Recognition of TonB by an antibody Fv

The site on TonB, a protein of the Enterobacteriaceae, posed a mixed chemical problem. Its helices, loops and strand set aromatic and aliphatic side chains beside charged ones, so a binder had to cover nonpolar surface without leaving buried polar groups unpaired.

TonB sequence: MMKISRAFLFAGCCLISACTSQMKGVAPEQLVSTPPVYPYYALANHLDGEVKIRFDVGANGKVEKMWILTSEPQHLFDDAVISAVAKWRFESNKPYKGMTKTIRFKLNNAG

Starting Fv: VH: QVQLVQSGGGVVQPGRSLKLSCLASGYNLLDSIMNWVKQRPGRGLEWIGRIILGDDYTHYNQDFKDRFTISRDKSKNTLYLQMNSLRPEDTAVYYCARKYDYVLRDWGQGTLVTVSS VL: DIQMTQSPSTLSASVGDRVTITCKASENIYNALSWYQQKPGKAPKLLIYGASNLQTGVPSRFSGSGSGTDFTLTISSLQPDDFATYYCGQDYNSLYTFGQGTKVEVK

Backbone model:
């Protein structure tokens, strides 16, 4: 009696493994994670926030492209994030598209 | 030290296009946010827009977003302003300016664009 | 957009005078304000940032004050080199807006 379940296994394995492996590859390790500098007016006024980004790492280990996905308060911390990301360094020769990161700006309320 | 050297201006007829250039030295464009600013004769400063890390992240003053496009050439460390469908009110000096530490600190020398018949 | 309003539009002064220029923001920008000097045919030059911080190389006769919505640029003793047009600009949200300018001219 022929096992029809083998046909299911072929279809499942091919679709899942091949598609997943080809979308991202091996993500590079981050070697330099320069933190954003608080904007002078946000620091002086105790303003907190959060910026979520998407970015692409080039073969030279630098960020090549970046997108602001969300920014709260809108626009306030964007330039701090961009300036920091410009200084980030990743492993060379592992280009990777579509990395995401959330950057939080929070001052210590106890101190 | 940072230097911004502008070029590409001139006299053009209404309805035509012009592309302004801003060559940066003393820094990599990826380290900064680049801006364009317009100044009509005898008038104040008007922000046009900015570009961040490549061509995909731009913000524009709504007055310009339909006709003006900001781009750059990473290999030449050069910023561009493409101006289309030019009108007489576009007659102005155009500045590129580098944002550093949240302030427009470095300015190009300006490029005169004259739109007249 | 955050609107920036300067006054006066034109100011006549003599060398040695104390000059005061004001700038008002349409909403709270905290201390995210810069002052620029511009001479004819030249690009704007940064004088003051963060409302009160003197840019490197700017003479100490220039000072800035204020926060929130009301800001002042002061020249304590006007020099011949100070006849120029002055602009305020907000740095708060990177959608830069500028005052209309104040021309300081010879009396």
């Amino acid at each position: 009696m022929m096992k029809i379940s083998r046909a299911f296994l072929f279809a499942g394995c091919c679709l899942i493994s091949a598609c997943t492996s080809q979308m991202k590859g091996v993500a590079p390790e981050q070697l330099v994670s320069t933190p954003p500098v608080y904007p002078y007016y946000a620091l002086a006024n105790h303003l907190d926030g959060e910026v979520k980004i998407r970015f692409d790492v080039g073969a030279n280990g630098k960020v090549e492209k970046m997108w602001i996905l969300t920014s709260e308060p809108q626009h306030l911390f964007d330039d701090a994030v961009i300036s920091a990301v410009a200084k980030w360094r990743f492993e060379s020769n592992k280009p990777y598209k579509g990395m995401t990161k959330t950057i939080r700006f929070k001052l210590n309320n106890a101190g | 030290q940072v230097q911004l050297v502008q070029s590409g201006g001139g006299v053009v007829q209404p309805g035509r296009s012009l592309k302004l250039s801003c060559l940066a030295s003393g820094y990599n464009l990826l380290d900064s946010i680049m801006n364009w600013v317009k100044q009509r004769p005898g008038r104040g400063l008007e922000w046009i827009g900015r570009i961040i890390l490549g061509d995909d992240y731009t913000h524009y003053n709504q007055d310009f977003k339909d006709r003006f496009t900001i781009s750059r050439d990473k290999s030449k460390n050069t910023l561009y302003l493409q101006m289309n469908s030019l009108r007489p009110e576009d007659t102005a000096v155009y500045y590129c300016a580098r944002k550093y530490d949240y302030v427009l600190r470095d300015w190009g020398q300006g490029t005169l664009v004259t739109v007249s018949s | 957009d955050i609107q920036m309003t300067q006054s006066p539009s034109t100011l006549s002064a003599s060398v040695g005078d104390r000059v005061t220029i004001t700038c008002k923001a349409s909403e709270n920008i905290y201390n995210a304000l810069s002052w620029y000097q511009q001479k004819p045919g030249k690009a704007p030059k940064l004088l003051i940032y963060g409302a009160s911080n003197l840019q490197t190389g700017v003479p100490s006769r220039f000072s800035g004050s204020g926060s929130g919505t009301d800001f002042t640029l002061t020249i304590s003793s006007l020099q011949p080199d100070d006849f120029a047009t002055y602009y305020c600009g907000q740095d708060y949200n990177s959608l830069y807006t500028f005052g209309q300018g104040t021309k300081v001219e010879v009396k």

All structures and effects on binding were computed from modelled complexes, not measured. Numbering is sequential along each chain; antibody residues are marked VH or VL, and unmarked residues belong to TonB. Each mutant was compared with the baseline, the best design up to that point.

1. For VH Lys99Arg/VL Ser94Val, modelling indicated greatly impaired binding. Both original side chains had engaged Asp79, the lysine by a salt bridge and the serine by a hydrogen bond. Valine cannot supply that bond and arginine is bulkier than lysine, but the mutant could not be placed reliably, leaving the cause uncertain.

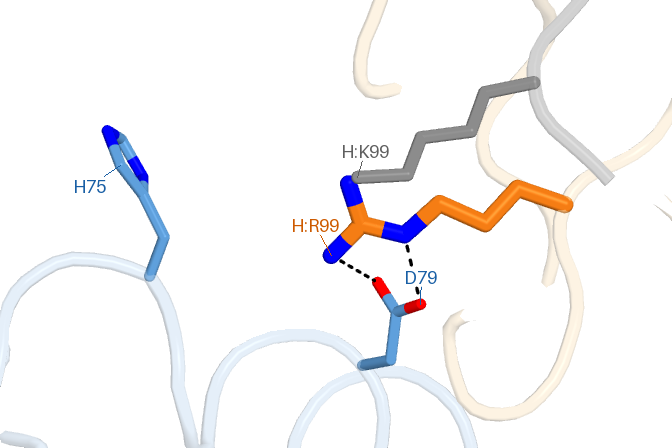
VH Lys99Arg near His75 and Asp79, with the old side chain gray, the new one orange and TonB residues blue. Only one of the repeated predictions is pictured each time, with dashes for its possible hydrogen bonds; some don't hold up in repeat predictions, and the text doesn't count them.

2. VH Ile33Glu/Lys99Phe was predicted to be a severe impairment. VH Ile33 had rested against Asp79 and Ile82. No dependable pose emerged, but removing a positive partner of Asp79 while adding an acid nearby plausibly created repulsion.

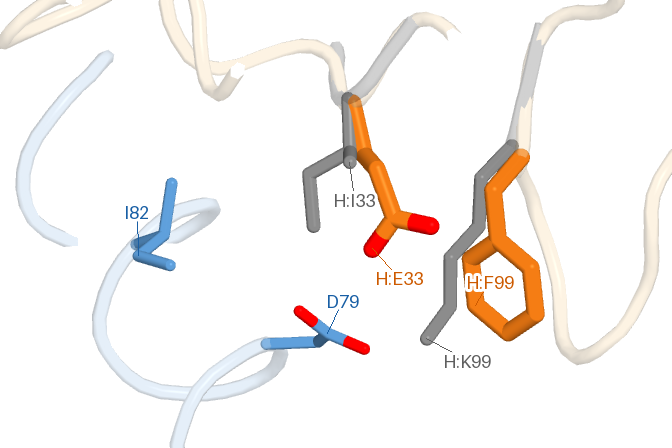
VH Ile33Glu/Lys99Phe laid onto the earlier pose, beside Asp79 and Ile82.

3. With VH Leu30Glu/Tyr102Phe, binding was expected to improve, and this mutant became the baseline. The leucine had only grazed Ala86, whereas the glutamate paired with Lys62. The phenylalanine gave up a hydrogen bond to the Val37 backbone and contact with Asp79, but lay against Val37, Tyr38, Pro39, Tyr40 and Ala80. Either mutation could have supplied the gain.

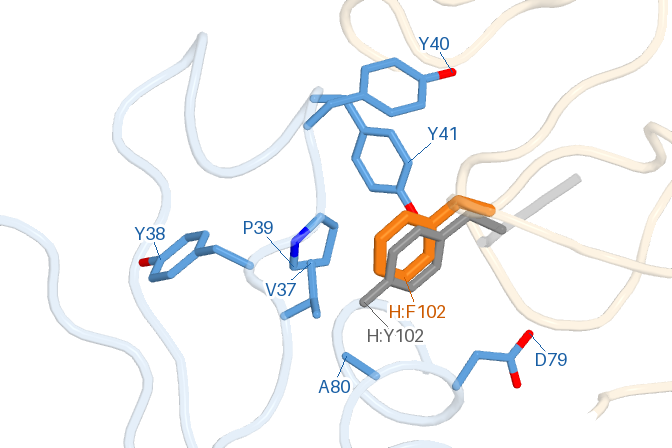
VH Tyr102Phe among Val37 to Tyr41, Asp79 and Ala80.

4. The binder bearing VH Asp55Val/Thr58Glu far outperformed the baseline in the predictions and replaced it. Where the aspartate had made no lasting contact, valine met Val63, Lys65, Met66 and Ala86. VH Glu30 also gained Arg89, and VH Asp31 reached Ser83 and Lys87. Neither residue at VH 58 engaged TonB steadily, so nonpolar burial beside the strand seemed the likelier explanation, though it was not tested alone.

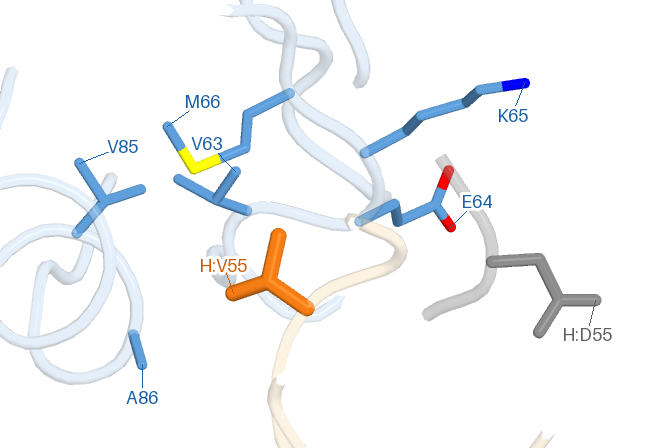
VH Asp55Val near Val63 to Met66 and Ala86, with the old binder laid onto the new pose.

5. The complex with VH Tyr57Asp/VL Tyr30Trp was modelled as looser than the baseline complex. VH Tyr57 had spanned Met66, Ile68 and Ile82; aspartate reached only Ile82. The tryptophan preserved contact with Asn45 and Leu47, suggesting that the cost lay in trading a ring for a charge on a hydrophobic patch.

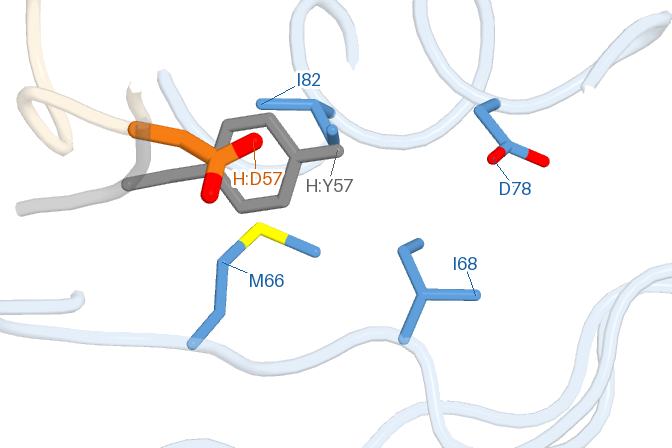
VH Tyr57Asp beside Met66, Ile68, Asp78 and Ile82.

6. Modelling of VH Phe102Arg/VL Leu95Phe gave much weaker binding. Of the surface that VH Phe102 had covered, arginine retained only Pro39, and the new VL phenylalanine lost the leucine's contact with His75. A flexible cation was presumably a poor substitute for a ring on that largely nonpolar surface.

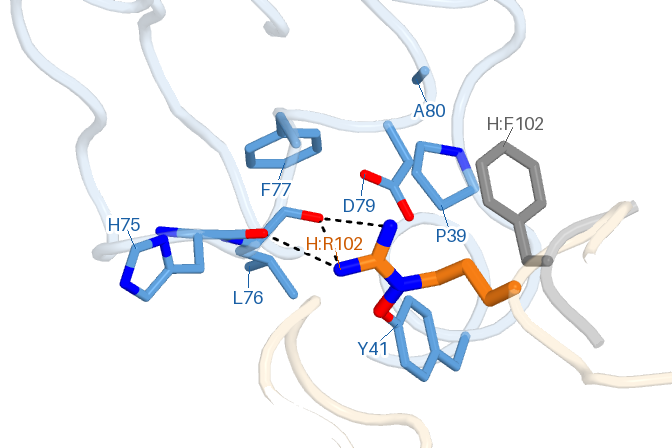
VH Phe102Arg with Pro39, Tyr41, Asp79 and Ala80 among its surroundings.

7. VL Tyr92Asp/Ser94Tyr was a large computed setback. VL Tyr92 had leaned on Tyr41 and Leu76, and VL Ser94 had hydrogen-bonded to Asp79. The mutant's position was unresolved, but losing one ring and crowding another into a small polar site could both have contributed.

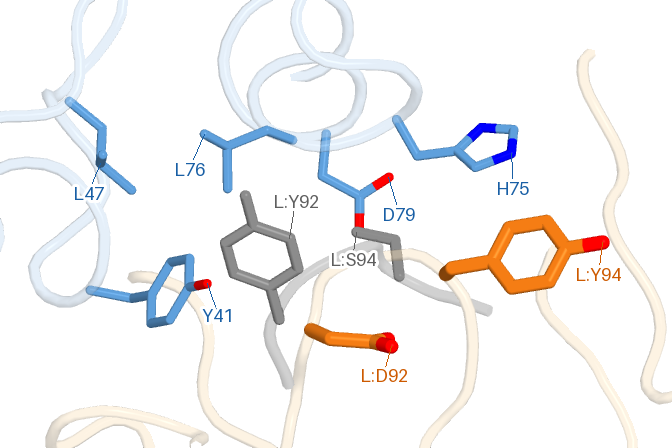
VL Tyr92Asp/Ser94Tyr near Tyr41, His75, Leu76 and Asp79.

8. With VH Asp31Leu/Ile52Arg and VL Asn31Thr/Asn93Tyr, binding was expected to suffer. The leucine lost the aspartate's contacts with Ser83 and its salt bridge to Lys87, and neighbouring VH Glu30 lost its bridges too. The arginine kept Ile82 but not Ala86, the threonine kept Asn45 but not Tyr41, and the tyrosine stayed on His75. Lost charge pairing may have outweighed a new backbone bond between VH Val55 and Met66.

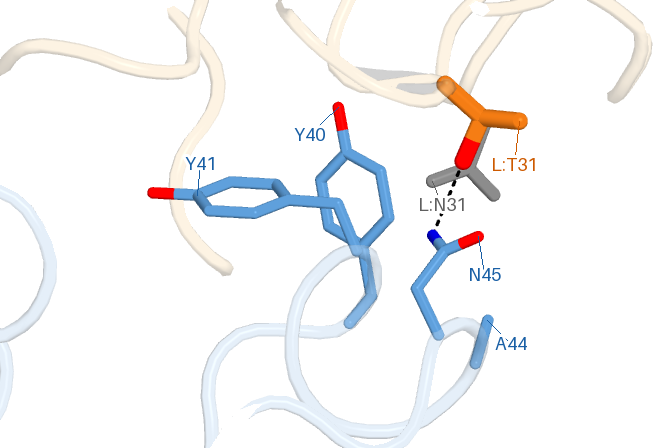
VL Asn31Thr beside Tyr40, Tyr41, Ala44 and Asn45.

9. The binder bearing VH Tyr100Glu/Phe102Tyr was predicted to perform much like the baseline, which was retained. VH 100 made no persistent contact in either form. The restored tyrosine kept the ring's packing and regained the Val37 hydrogen bond and Asp79 contact, perhaps only repaying the cost of stripping water from its hydroxyl.

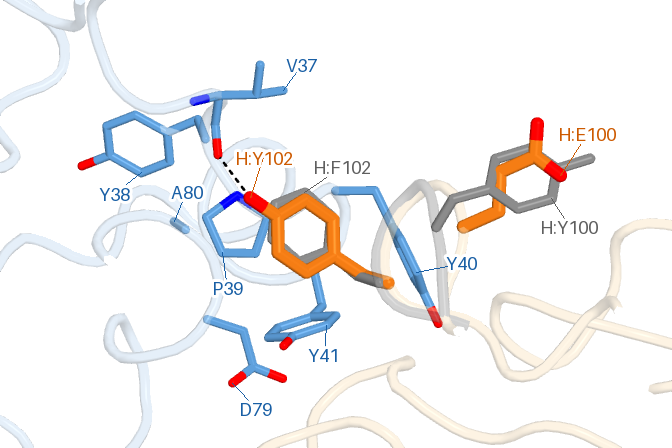
VH Tyr100Glu/Phe102Tyr with Val37 to Tyr41, Asp79 and Ala80.

10. The complex with VH Asp56Pro/VL Ala32Gly was computed to be looser. VH Asp56 had paired its backbone with those of Glu64 and Met66; proline, which lacks an amide hydrogen, merely touched Glu64. Glycine also gave up most of the alanine's contact with Tyr41, so either loss could have mattered.

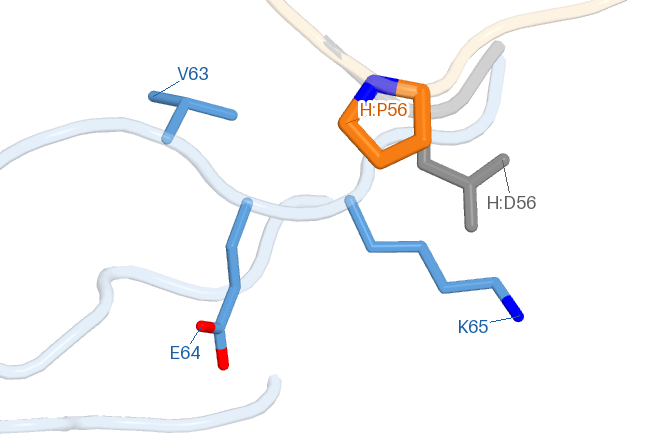
VH Asp56Pro beside Val63, Glu64 and Lys65.

11. For VL Tyr30Lys/Ala32Lys, the model indicated sharply impaired binding. The tyrosine had covered Asn45 and Leu47, and the alanine had sat against Tyr41. Long, charged side chains probably suited this surface poorly, although no trustworthy arrangement was found to show how.

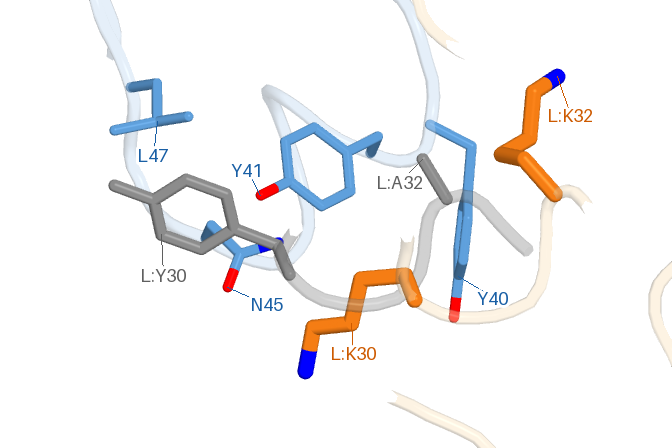
VL Tyr30Lys/Ala32Lys near Tyr40, Tyr41, Asn45 and Leu47.

12. VH Phe102Tyr/VL Ala32Val was a predicted impairment. The tyrosine again bonded to Val37 and the valine still touched Tyr41, but the backbones of VL Asp91 and VL Tyr92 lost their hydrogen bonds to Tyr41. Since the same tyrosine had been tolerated in mutant 9, crowding by the branched valine was the likelier cause.

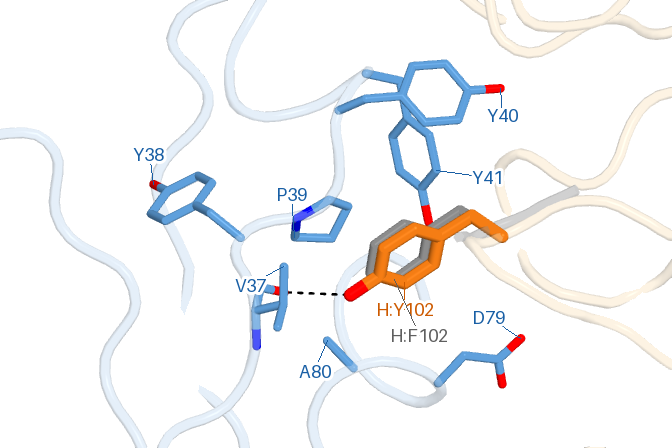
VH Phe102Tyr among Val37 to Tyr41, Asp79 and Ala80.

13. With VH Asp31Tyr/Ser32His/Ile33Leu/Asp56Glu, binding was expected to strengthen, and all four mutations entered the baseline. The tyrosine gave up a salt bridge to Lys87 but lay against Ala86 and Lys87. The histidine only brushed Ser83, and leucine took over the contacts with Asp79 and Ile82. The longer glutamate kept the backbone pairing and added a salt bridge to Lys65. Their separate contributions were not resolved.

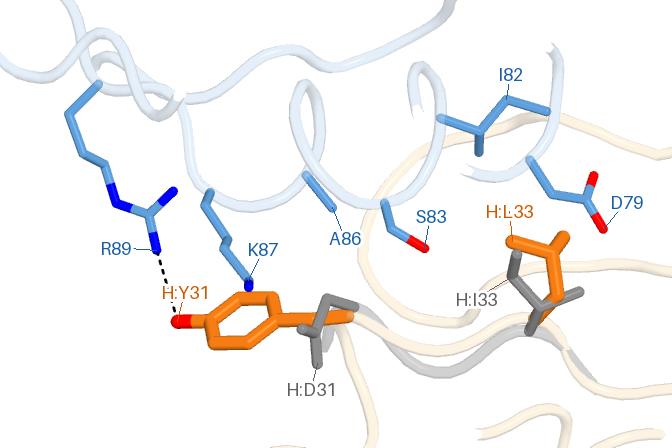
VH Asp31Tyr/Ile33Leu near Asp79, Ile82, Ser83, Ala86 and Lys87.

14. The binder bearing VH Glu56Thr/Phe102Leu and VL Tyr92Gly/Leu95Tyr fell far below the baseline in the predictions. Threonine preserved the backbone pairing but not the Lys65 salt bridge, and VH Leu102 lost Val37, Tyr38 and Ala80 while gaining Tyr41. VL Gly92 scarcely reached Tyr41 or Leu76, and VL Tyr95 lost His75. The penalty probably reflected several of these losses together.

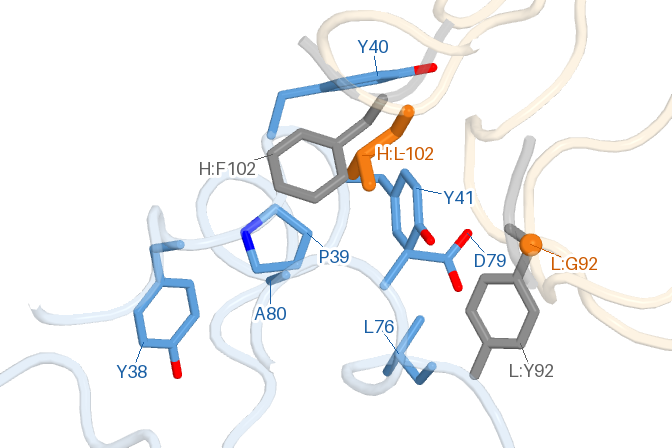
VH Phe102Leu/VL Tyr92Gly with Tyr38 to Tyr41, Leu76 and Ala80.

15. The complex with VH Asp101Ile/VL Gly50Ile was modelled as looser. Both isoleucines pressed against Tyr40, which the aspartate had hardly reached. However, Tyr40 lost its hydrogen bonds with the VL 50 backbone and VL Asp91, and VH Phe102 left Ala80. The added nonpolar contact apparently did not compensate.

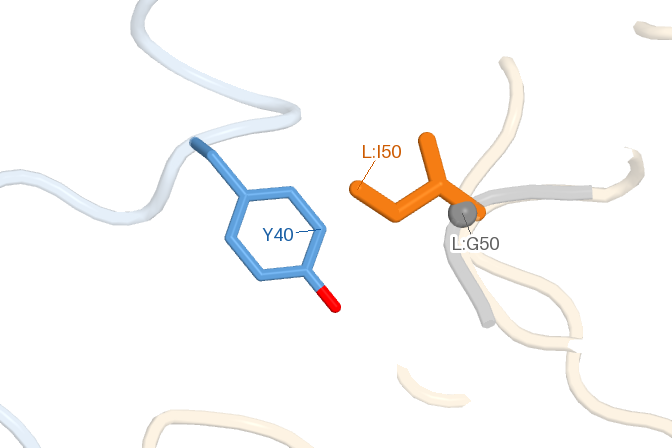
VL Gly50Ile beside Tyr40.

16. Modelling of VH Arg50Glu with VL Tyr30Arg/Asn31Ile/Tyr92Gly gave greatly weakened binding. The charge reversal removed a salt bridge to Asp79. VL Arg30 and VL Gly92 held none of the tyrosines' contacts, while VL Ile31 kept Tyr41 but lost the Asn45 hydrogen bond. No single mutation could be blamed.

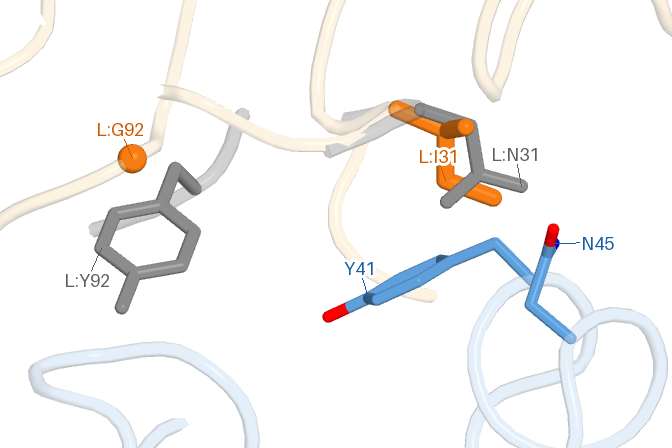
VL Asn31Ile/Tyr92Gly near Tyr41 and Asn45, with the old binder laid onto the new pose.

The best design was mutant 13, predicted to bind far better than the starting Fv. It carried VH Leu30Glu/Asp31Tyr/Ser32His/Ile33Leu/Asp55Val/Asp56Glu/Thr58Glu/Tyr102Phe and an unchanged VL.

Final Fv: VH: QVQLVQSGGGVVQPGRSLKLSCLASGYNLEYHLMNWVKQRPGRGLEWIGRIILGVEYEHYNQDFKDRFTISRDKSKNTLYLQMNSLRPEDTAVYYCARKYDFVLRDWGQGTLVTVSS VL: DIQMTQSPSTLSASVGDRVTITCKASENIYNALSWYQQKPGKAPKLLIYGASNLQTGVPSRFSGSGSGTDFTLTISSLQPDDFATYYCGQDYNSLYTFGQGTKVEVK

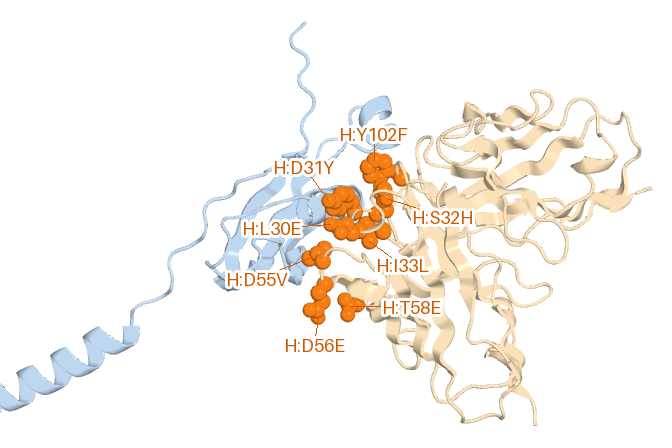
The final complex, with TonB pale blue, the Fv pale orange and side chains that differ from the start as orange spheres.

The predictions favored a binder that surrounded Asp79 with complementary partners: cationic VH Arg50 and VH Lys99, and the small hydroxyl side chain of VL Ser94. They favored aromatic rings at VH 102 (phenylalanine or tyrosine) over Val37 to Tyr40, at VH 57 against Met66 and Ile82, at VL 92 against Tyr41 and Leu76, and at VL 30 against Leu47. Along the strand, the preferred arrangement was a small hydrophobe at VH 55 and, at VH 56, an acid able to pair its backbone while reaching Lys65. An acid at VH 30 complemented Arg89.

The changes to avoid, as inferred from combined mutations, were acids facing Asp79, charges in place of the contacting rings, proline at the strand edge, and extra bulk at VL Ala32 or VL Gly50, where small residues appeared to leave room for the hydrogen bonds to Tyr40 and Tyr41.